How can a small helical protein grip a surface where nonpolar patches lie among charged side chains and loops with exposed backbone? Covering the patches releases water, but any polar group buried along the way needs a new partner. That is the problem posed by this site on a HAD family hydrolase from Clostridium.

The target sequence: MSKYKYIIFDIDCTLLNTEGMNIRSLMRIVKEELGIEKSYEELVTYMAFPGRITLKKLGIENINEVYPRWVSYVNEDKTGAVPYEGMKEVLDKLQEKGYILAVASSKTKYQYDIDMVNNNFHTYMKINVLMEDVKNHKPHPEPLEKAISLLEAELDKCLYIGDTKADYLCAKAAGVDFALALWGNKNKEGIHADYELEKPMMLLDILI

The starting minibinder, of 71 residues: MLSEAEQLEEVKKKMEEADKKLEKGASPEARKEFAEAVSAATEFLKTVKDEDLKDEFIEYLYKNPGENWNG

Structure prediction before any mutation:
Amino acid sequence: MSKYKYIIFDIDCTLLNTEGMNIRSLMRIVKEELGIEKSYEELVTYMAFPGRITLKKLGIENINEVYPRWVSYVNEDKTGAVPYEGMKEVLDKLQEKGYILAVASSKTKYQYDIDMVNNNFHTYMKINVLMEDVKNHKPHPEPLEKAISLLEAELDKCLYIGDTKADYLCAKAAGVDFALALWGNKNKEGIHADYELEKPMMLLDILI
Amino acid sequence: MLSEAEQLEEVKKKMEEADKKLEKGASPEARKEFAEAVSAATEFLKTVKDEDLKDEFIEYLYKNPGENWNG
């Protein structure tokens, strides 16, 4: 058993794969705004960029009007966010071994209810800290500090799992060990994680 | 008074320098400096008016559109 007791997760691109719902929705946007059909394969490379920058790179104007429509399509996507391969098995095993699982995420409560509840991942989580629960958002440590406070956890027994530089900075500012979820984001520039994990099952290698 | 572009570069520099100090050893001073750098980054995101600079910093912090969709 590891020194850790509390495993705290981000949701997007860590627990759940949001690629499909984002790209399918972007295909709709591109067709509406540019009058052309781009394939999934053509658009998936834009997953490397934030959404507003993606729209700029595609030559879409009126970003302030288009971006909310893209978000609306994502929220109504029929397939939605799906678990990464192996993630349910990881959560099952961690729960079986007595780890306490939690969320610290920038998702709103509304989006949590769509994504986490549809995948039944909410049943694993003892506590959730979401967008509405904090004043300061990542990279500020408040979301993670609030999760730790609600868990009544010792800092040195917590591990935060995320995929972005904001997640890393949040964990480091909170004094919490950080594991980088490379399955959700291959770009590790400027991230000095305590663990670098290429797939969800590798989390069991450090915890079991 | 620093322009918003200069403020962004100072915030990035402060975070990178503080991160480098922590890699050398996690003294109380190094941790405080890092927390201050992150607080400055947070304040920049709250106050920046230039949308292109805000997008640049969001790209620096996030390389995944899924995170930006939900917030």
């Amino acid at each position: 058993m590891s020194k850790y007791k509390y495993i705290i997760f981000d949701i997007d691109c860590t627990l759940l794969n949001t690629e499909g719902m984002n790209i399918r929705s972007l295909m709709r946007i591109v067709k509406e705004e540019l009058g052309i059909e781009k394939s999934y394969e053509e658009l998936v490379t834009y997953m490397a960029f934030p959404g507003r920058i993606t729209l700029k790179k595609l030559g879409i104007e009126n970003i302030n009007e288009v971006y909310p429509r893209w978000v609306s399509y994502v929220n109504e996507d029929k397939t939605g966010a799906v678990p990464y391969e192996g993630m349910k098995e990881v959560l099952d095993k961690l729960q079986e071994k007595g780890y306490i699982l939690a969320v610290a995420s920038s998702k709103t409560k509304y989006q949590y209810d769509i994504d986490m509840v549809n995948n039944n991942f909410h049943t694993y989580m003892k506590i959730n800290v979401l967008m509405e629960d904090v004043k300061n958002h990542k990279p500020h440590p408040e979301p993670l500090e609030k999760a730790i406070s609600l868990l009544e956890a010792e800092l040195d027994k917590c591990l935060y799992i995320g995929d972005t530089k904001a997640d890393y900075l949040c964990a480091k500012a909170a004094g919490v060990d950080f594991a980088l979820a490379l399955w959700g984001n291959k770009n590790k520039e400027g991230i000095h994680a305590d663990y670098e994990l290429e797939k969800p099952m590798m989390l069991l290698d450090i915890l079991i | 008074m620093l322009s918003e572009a200069e403020q962004l570069e100072e915030v990035k520099k402060k975070m990178e320098e503080a991160d480098k100090k922590l890699e050398k050893g996690a003294s109380p001073e190094a941790r405080k400096e890092f927390a201050e750098a992150v607080s400055a980054a947070t304040e920049f995101l709250k106050t920046v008016k230039d949308e292109d600079l805000k997008d640049e910093f969001i790209e620096y912090l996030y390389k995944n559109p899924g995170e930006n969709w939900n917030g």

Every structure and every change in binding here comes from computation, not measurement. Each mutant is built on the best design so far, called the current lead.

If the starting binder acquires proline in place of Ala26, a loop residue with no lasting target contact, which way is binding predicted to move?

Result: Upward, and the mutation is kept. Pro26 makes no lasting contact either, and binder Asp19 loses its hydrogen bond to target His192. The contacts do not explain the gain, though proline may stiffen the loop.

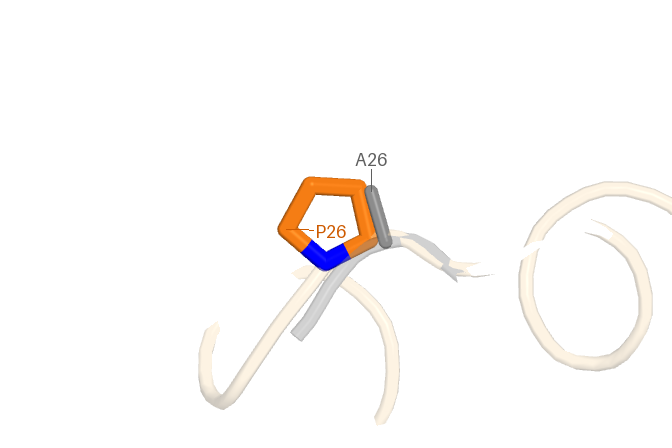
Proline in place of Ala26, old side chain gray and new orange, with no target residue (blue in other close-ups) near enough to draw. Dashes in these pictures mark polar contacts in a single prediction; the text goes by what most predictions agree on, which may be fewer bonds.

Binder Glu23 rests against target His192 and hydrogen-bonds to it. Is glutamine in place of Glu23 predicted to improve on the current lead?

Result: Yes, and this mutant takes over. Gln23 keeps both interactions, while binder Glu51 loses a salt bridge to target Arg52. A neutral amide may be cheaper to shield from water than a carboxylate.

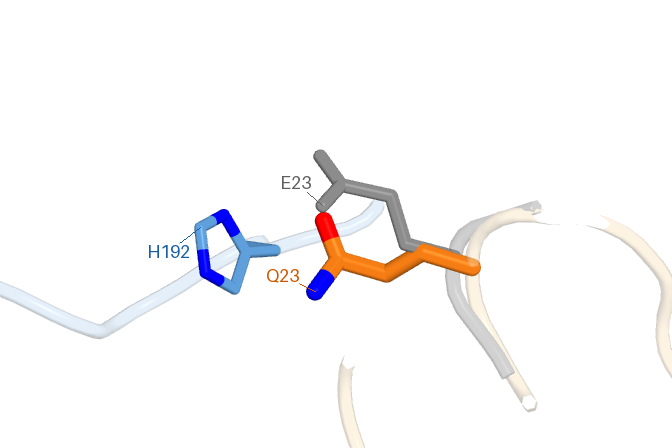
Glutamine in place of Glu23, beside target His192.

Binder Phe34 lies against target Leu169, Lys172 and Ala173, Trp69 has a backbone hydrogen bond to target Tyr67, and Gly71 has no steady partner. With methionine in place of Phe34, tyrosine in place of Trp69 and asparagine in place of Gly71, is binding expected to be worse?

Result: No, better, and all three carry forward. Met34 and Tyr69 preserve the old contacts, Asn71 grazes target Arg52, and binder Asp19 regains its bond to target His192. Flexible methionine may fit the patch more comfortably, but no single mutation can be credited.

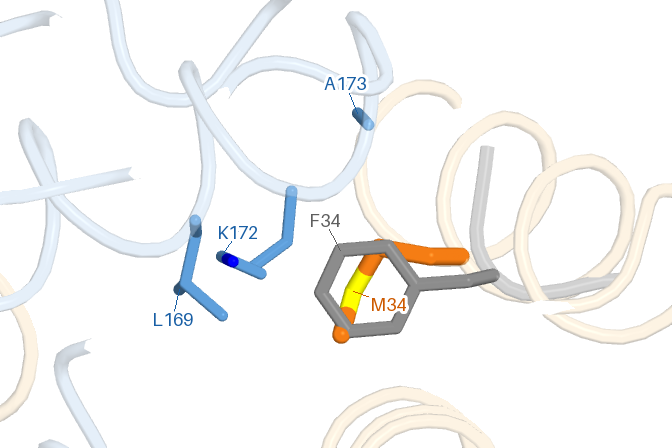
Methionine in place of Phe34, with target Leu169, Lys172 and Ala173.

Suppose glutamine stands in place of Met34, which covers that same patch from the binder's second helix. Is the mutant predicted to be a poorer binder?

Result: Yes, far poorer, so methionine stays. Gln34 reaches target Lys172 and Ala173 but not Leu169, and binder Arg31 slips off target Gly175. Glutamine and methionine are similar in size, which suggests that this patch needs a nonpolar partner.

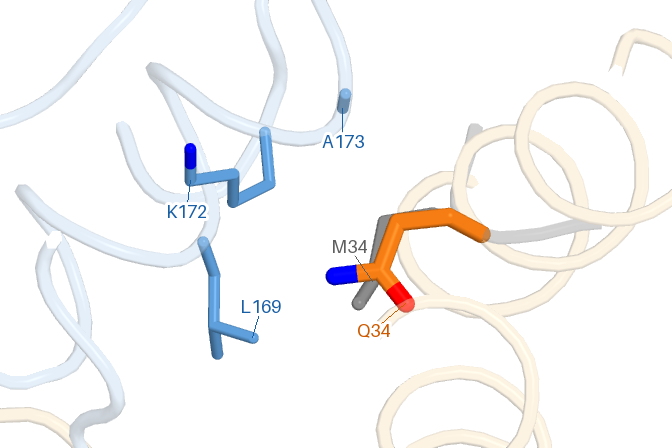
Glutamine in place of Met34, with target Leu169, Lys172 and Ala173.

Compare the current lead with a mutant carrying valine in place of Leu22, which only brushes target Lys172. Which is predicted to bind more tightly?

Result: Neither; they look equivalent, and leucine remains. Val22 settles against Lys172 and binder Tyr69 meets target Pro50, but binder Asn64 loses its loop contacts. The gains and losses may cancel.

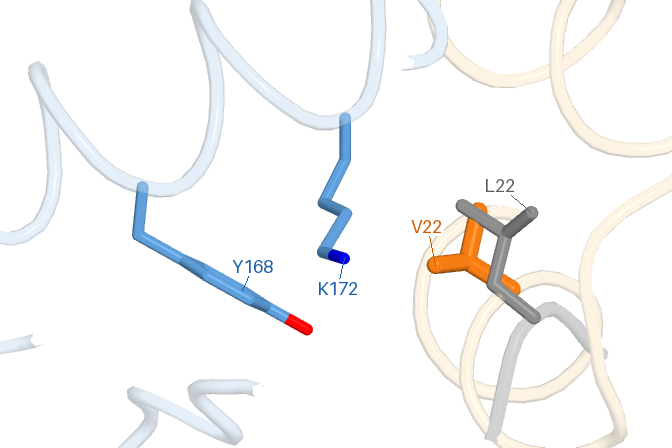
Valine in place of Leu22, near target Tyr168 and Lys172.

Leu61, in the binder's third helix, sits on target Pro139 and forms backbone-to-backbone hydrogen bonds with target Lys165 and Ala166. What does glutamine in place of Leu61 do to complex formation?

Result: It is predicted to be strongly disfavoured, and the mutation is dropped. Gln61 retains the Pro139 contact and the Ala166 bond but loses the Lys165 bond. An amide is probably a poor match for proline's nonpolar ring.

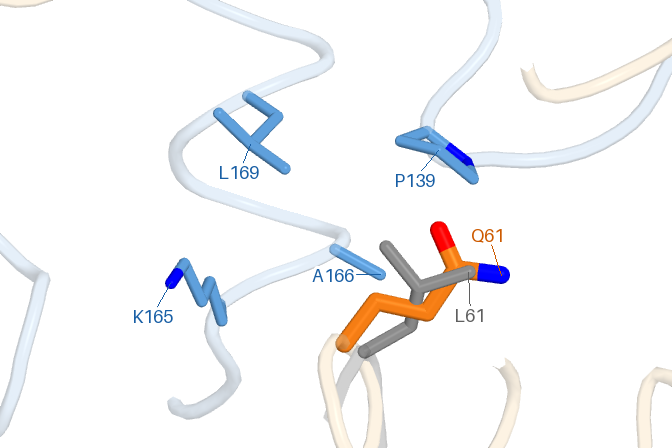
Glutamine in place of Leu61, with target Pro139, Lys165, Ala166 and Leu169.

Binder loop residue Asn64 hydrogen-bonds to the backbones of target Ala48 and Gly184 and leans on Asn185. With glycine in place of Asn64, which way does predicted binding move?

Result: Probably nowhere, so the current lead stands. Gly64 only skims target residues 47 to 50 and Asn185. The contacts do not explain why losing those bonds costs so little.

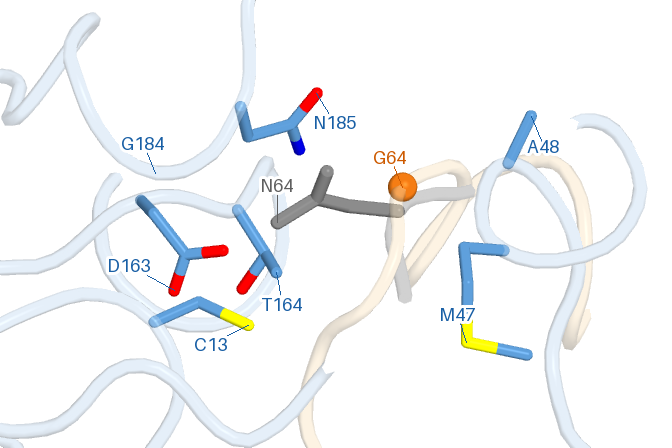
Glycine in place of Asn64, with target residues including Ala48, Gly184 and Asn185.

Binder Val11 has no steady target contact, whereas Leu61 engages target Pro139, Lys165 and Ala166. Is isoleucine in place of Val11, together with alanine in place of Leu61, a predicted improvement?

Result: No, a step backward, and neither is kept. Ile11 gains no partner, while Ala61 holds only the Ala166 bond. The shortened side chain at 61 is the likelier cause, although this pair cannot establish it.

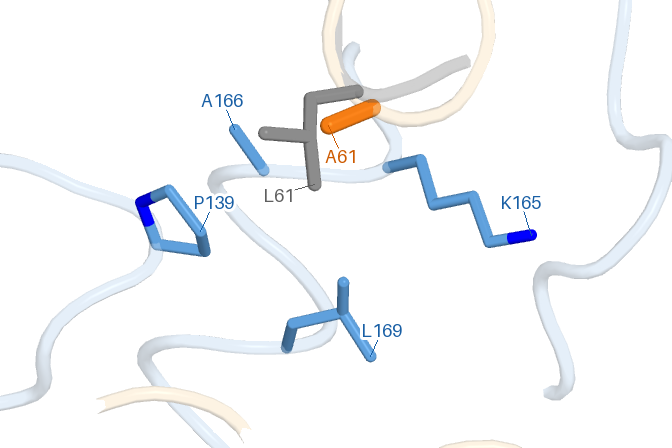
Alanine in place of Leu61, with target Pro139, Lys165, Ala166 and Leu169.

Binder Gly66 has a backbone hydrogen bond to target Thr18, and Asn71 grazes target Arg52. Is a mutant with tyrosine in place of Gly66 and aspartate in place of Asn71 expected to bind worse?

Result: No, about equally, and the current lead is unchanged. Tyr66 spreads across target Cys13, Thr18, Glu19, Asn22 and Met47, while Asp71 has no lasting contact. Binder Asn64 loses its hold, perhaps offsetting the newly covered surface.

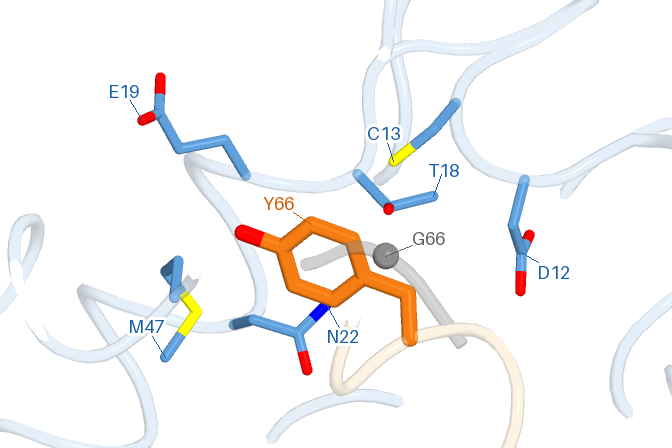
Tyrosine in place of Gly66, with target residues including Thr18, Glu19 and Met47.

Binder Glu59 rests on target Phe49, and Lys63 lightly touches target Ala48, Phe49, Asn185 and Asn187. Suppose methionine stands in place of Glu59 and tyrosine in place of Lys63. Is a poorer binder predicted?

Result: No, a better one, which becomes the current lead. Met59 covers target Phe49, Pro50 and Ile53. Tyr63 lies against target Ala48, Phe49 and Asn187, with backbone hydrogen bonds to Asn185 and Asn187. This largely nonpolar patch plausibly prefers a thioether and a ring to two charges, though their shares cannot be separated.

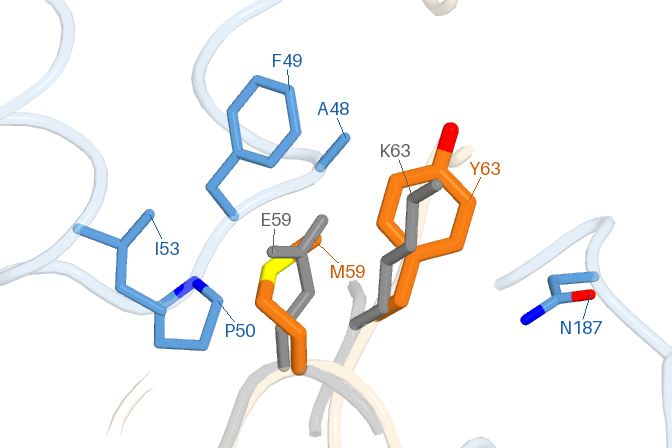
Methionine in place of Glu59 and tyrosine in place of Lys63, with target Ala48, Phe49, Pro50, Ile53 and Asn187.

Binder Glu51 just reaches target Lys56, and Leu61 sits on target Pro139. Which is modelled to bind more tightly, the current lead or a mutant with leucine in place of Glu51 and phenylalanine in place of Leu61?

Result: The current lead, by a wide margin. Leu51 brushes target Arg52. Phe61 touches target Leu169 as well as Pro139, but its Lys165 bond disappears and the binder shifts. The ring may be too bulky, though position 51 could contribute.

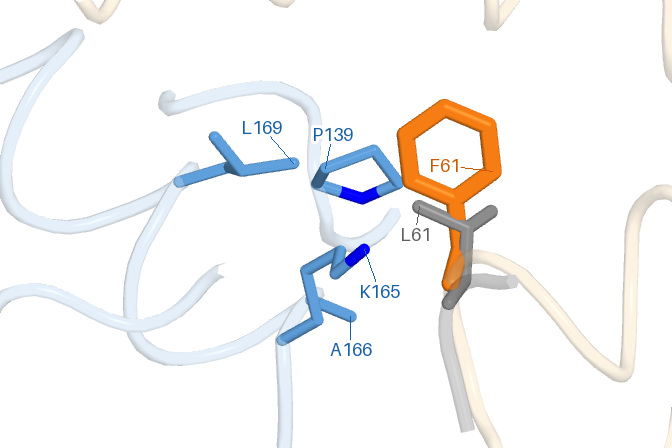
Phenylalanine in place of Leu61, with target Pro139, Lys165, Ala166 and Leu169.

What happens to complex formation when the only mutation is alanine in place of Leu61, the partner of target Pro139, Lys165 and Ala166?

Result: It is predicted to be heavily disfavoured, so leucine stays. Ala61 keeps just the Ala166 bond, the binder moves, and its Tyr63 leaves target Ala48 and Phe49. Leucine's bulk seems to seat the helix so that neighbouring contacts line up.

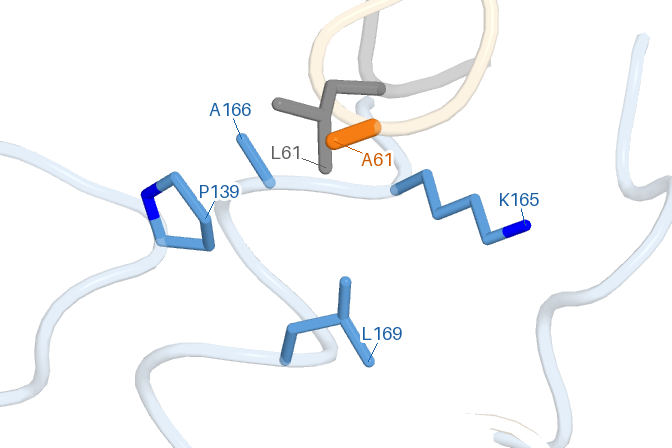
Alanine in place of Leu61, with target Pro139, Lys165, Ala166 and Leu169.

Binder Arg31 lies against target Gly175, and Ile58 against target Pro50. If the current lead acquires glutamine in place of Arg31 and valine in place of Ile58, where does predicted binding go?

Result: It stays about level, and neither is adopted. Both contacts survive, and Gln31 adds a hydrogen bond to the backbone of target Ala173. That bond may do little more than replace one to water.

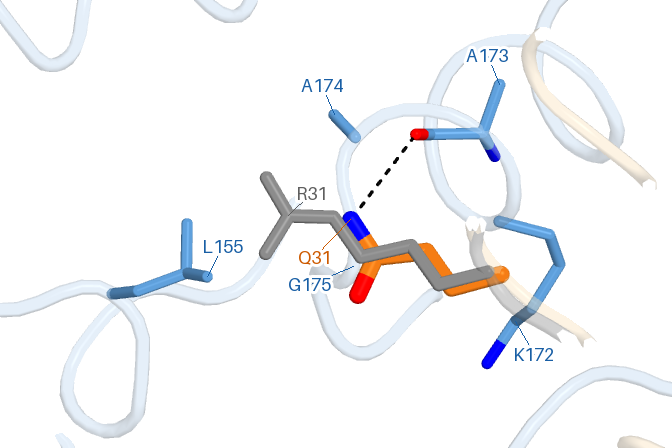
Glutamine in place of Arg31, with target residues including Ala173 and Gly175.

In the current lead, Asn64 hydrogen-bonds to target Asp163 besides engaging Ala48, Gly184 and Asn185. Is glycine in place of Asn64 a predicted improvement in this setting?

Result: No, a step backward, and asparagine remains. Gly64 keeps only the backbone bond to Ala48, and binder Glu67 comes near the like-charged target Asp10. The mutation was neutral earlier, perhaps because that lead had no Asp163 bond to lose.

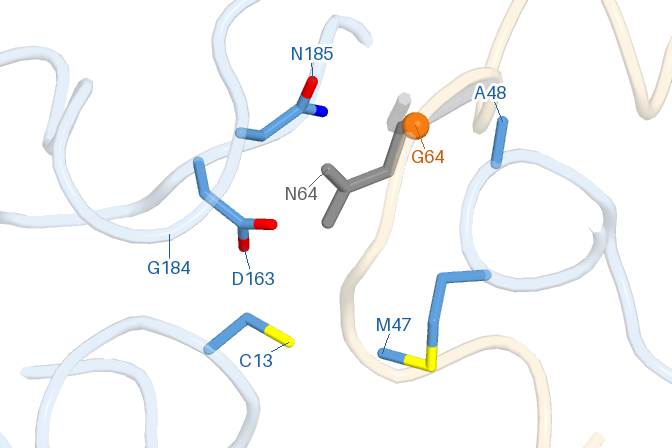
Glycine in place of Asn64, with target residues including Ala48, Asp163 and Gly184.

Binder Gly66 now skims target Gly184, Asn185 and Lys186, while Leu61 remains on target Pro139. With alanine in place of Leu61 and phenylalanine in place of Gly66, is binding expected to be worse?

Result: Yes, much worse, and both are discarded. Phe66 finds target Asn22 and Met47, but Ala61 loses both backbone bonds and the binder is displaced. The new ring apparently cannot make up for the missing leucine.

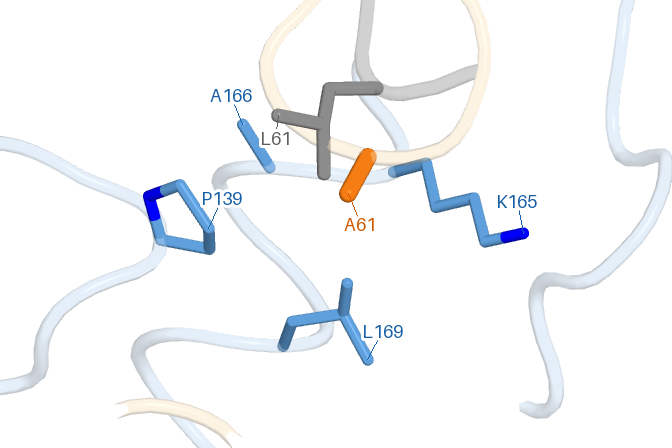
Alanine in place of Leu61, with target Pro139, Lys165, Ala166 and Leu169.

Binder Tyr62 hydrogen-bonds to the backbone of target Lys138 and rests on Thr164 and Ala166, while binder Gly66 skims target residues 184 to 186. Suppose phenylalanine stands in place of both Tyr62 and Gly66. Is a poorer binder predicted?

Result: No, one about as good, so the current lead holds. Phe62 retains only the Ala166 contact, and Phe66 grazes target Thr45, Ala48 and Lys186. The tyrosine hydroxyl looks dispensable, unless a new bond from binder Arg31 to target Ala173 masks its loss.

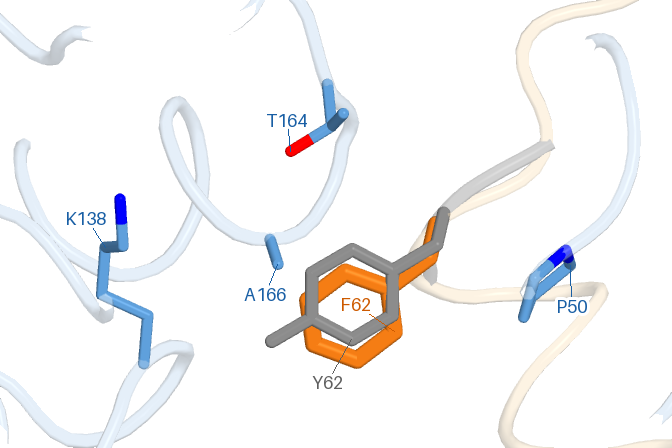
Phenylalanine in place of Tyr62, with target Pro50, Lys138, Thr164 and Ala166.

The best design overall carries Gln23, Pro26, Met34, Met59, Tyr63, Tyr69 and Asn71. Its interface is modelled with confidence, and it is predicted to bind far better than the start.

Its sequence: MLSEAEQLEEVKKKMEEADKKLQKGPSPEARKEMAEAVSAATEFLKTVKDEDLKDEFIMYLYYNPGENYNN

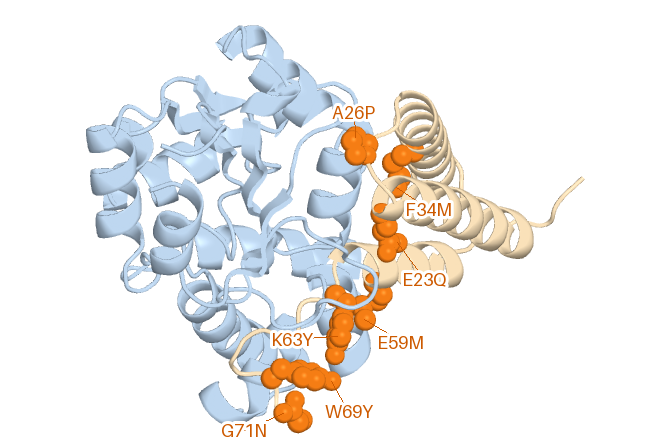
The final complex, target pale blue and binder pale orange, with side chains that differ from the start as orange spheres.

The predictions favour, above all, leucine at binder position 61, seated on target Pro139 with backbone bonds to Lys165 and Ala166. They also favour a nonpolar side chain such as methionine at 34, against target Leu169, and the pairing of binder Met59 and Tyr63 around target Phe49. Neutral amides suit the polar contacts, with binder Gln23 at target His192 and binder Asn64 bridging the target's loops.

Binder positions 22, 31 and 58 appear to tolerate modest changes, and mutants with a ring at 66 bring no predicted gain. The changes to avoid are a polar side chain at 34, glycine at 64 once Met59 and Tyr63 are present, and a small, polar or probably aromatic replacement at 61.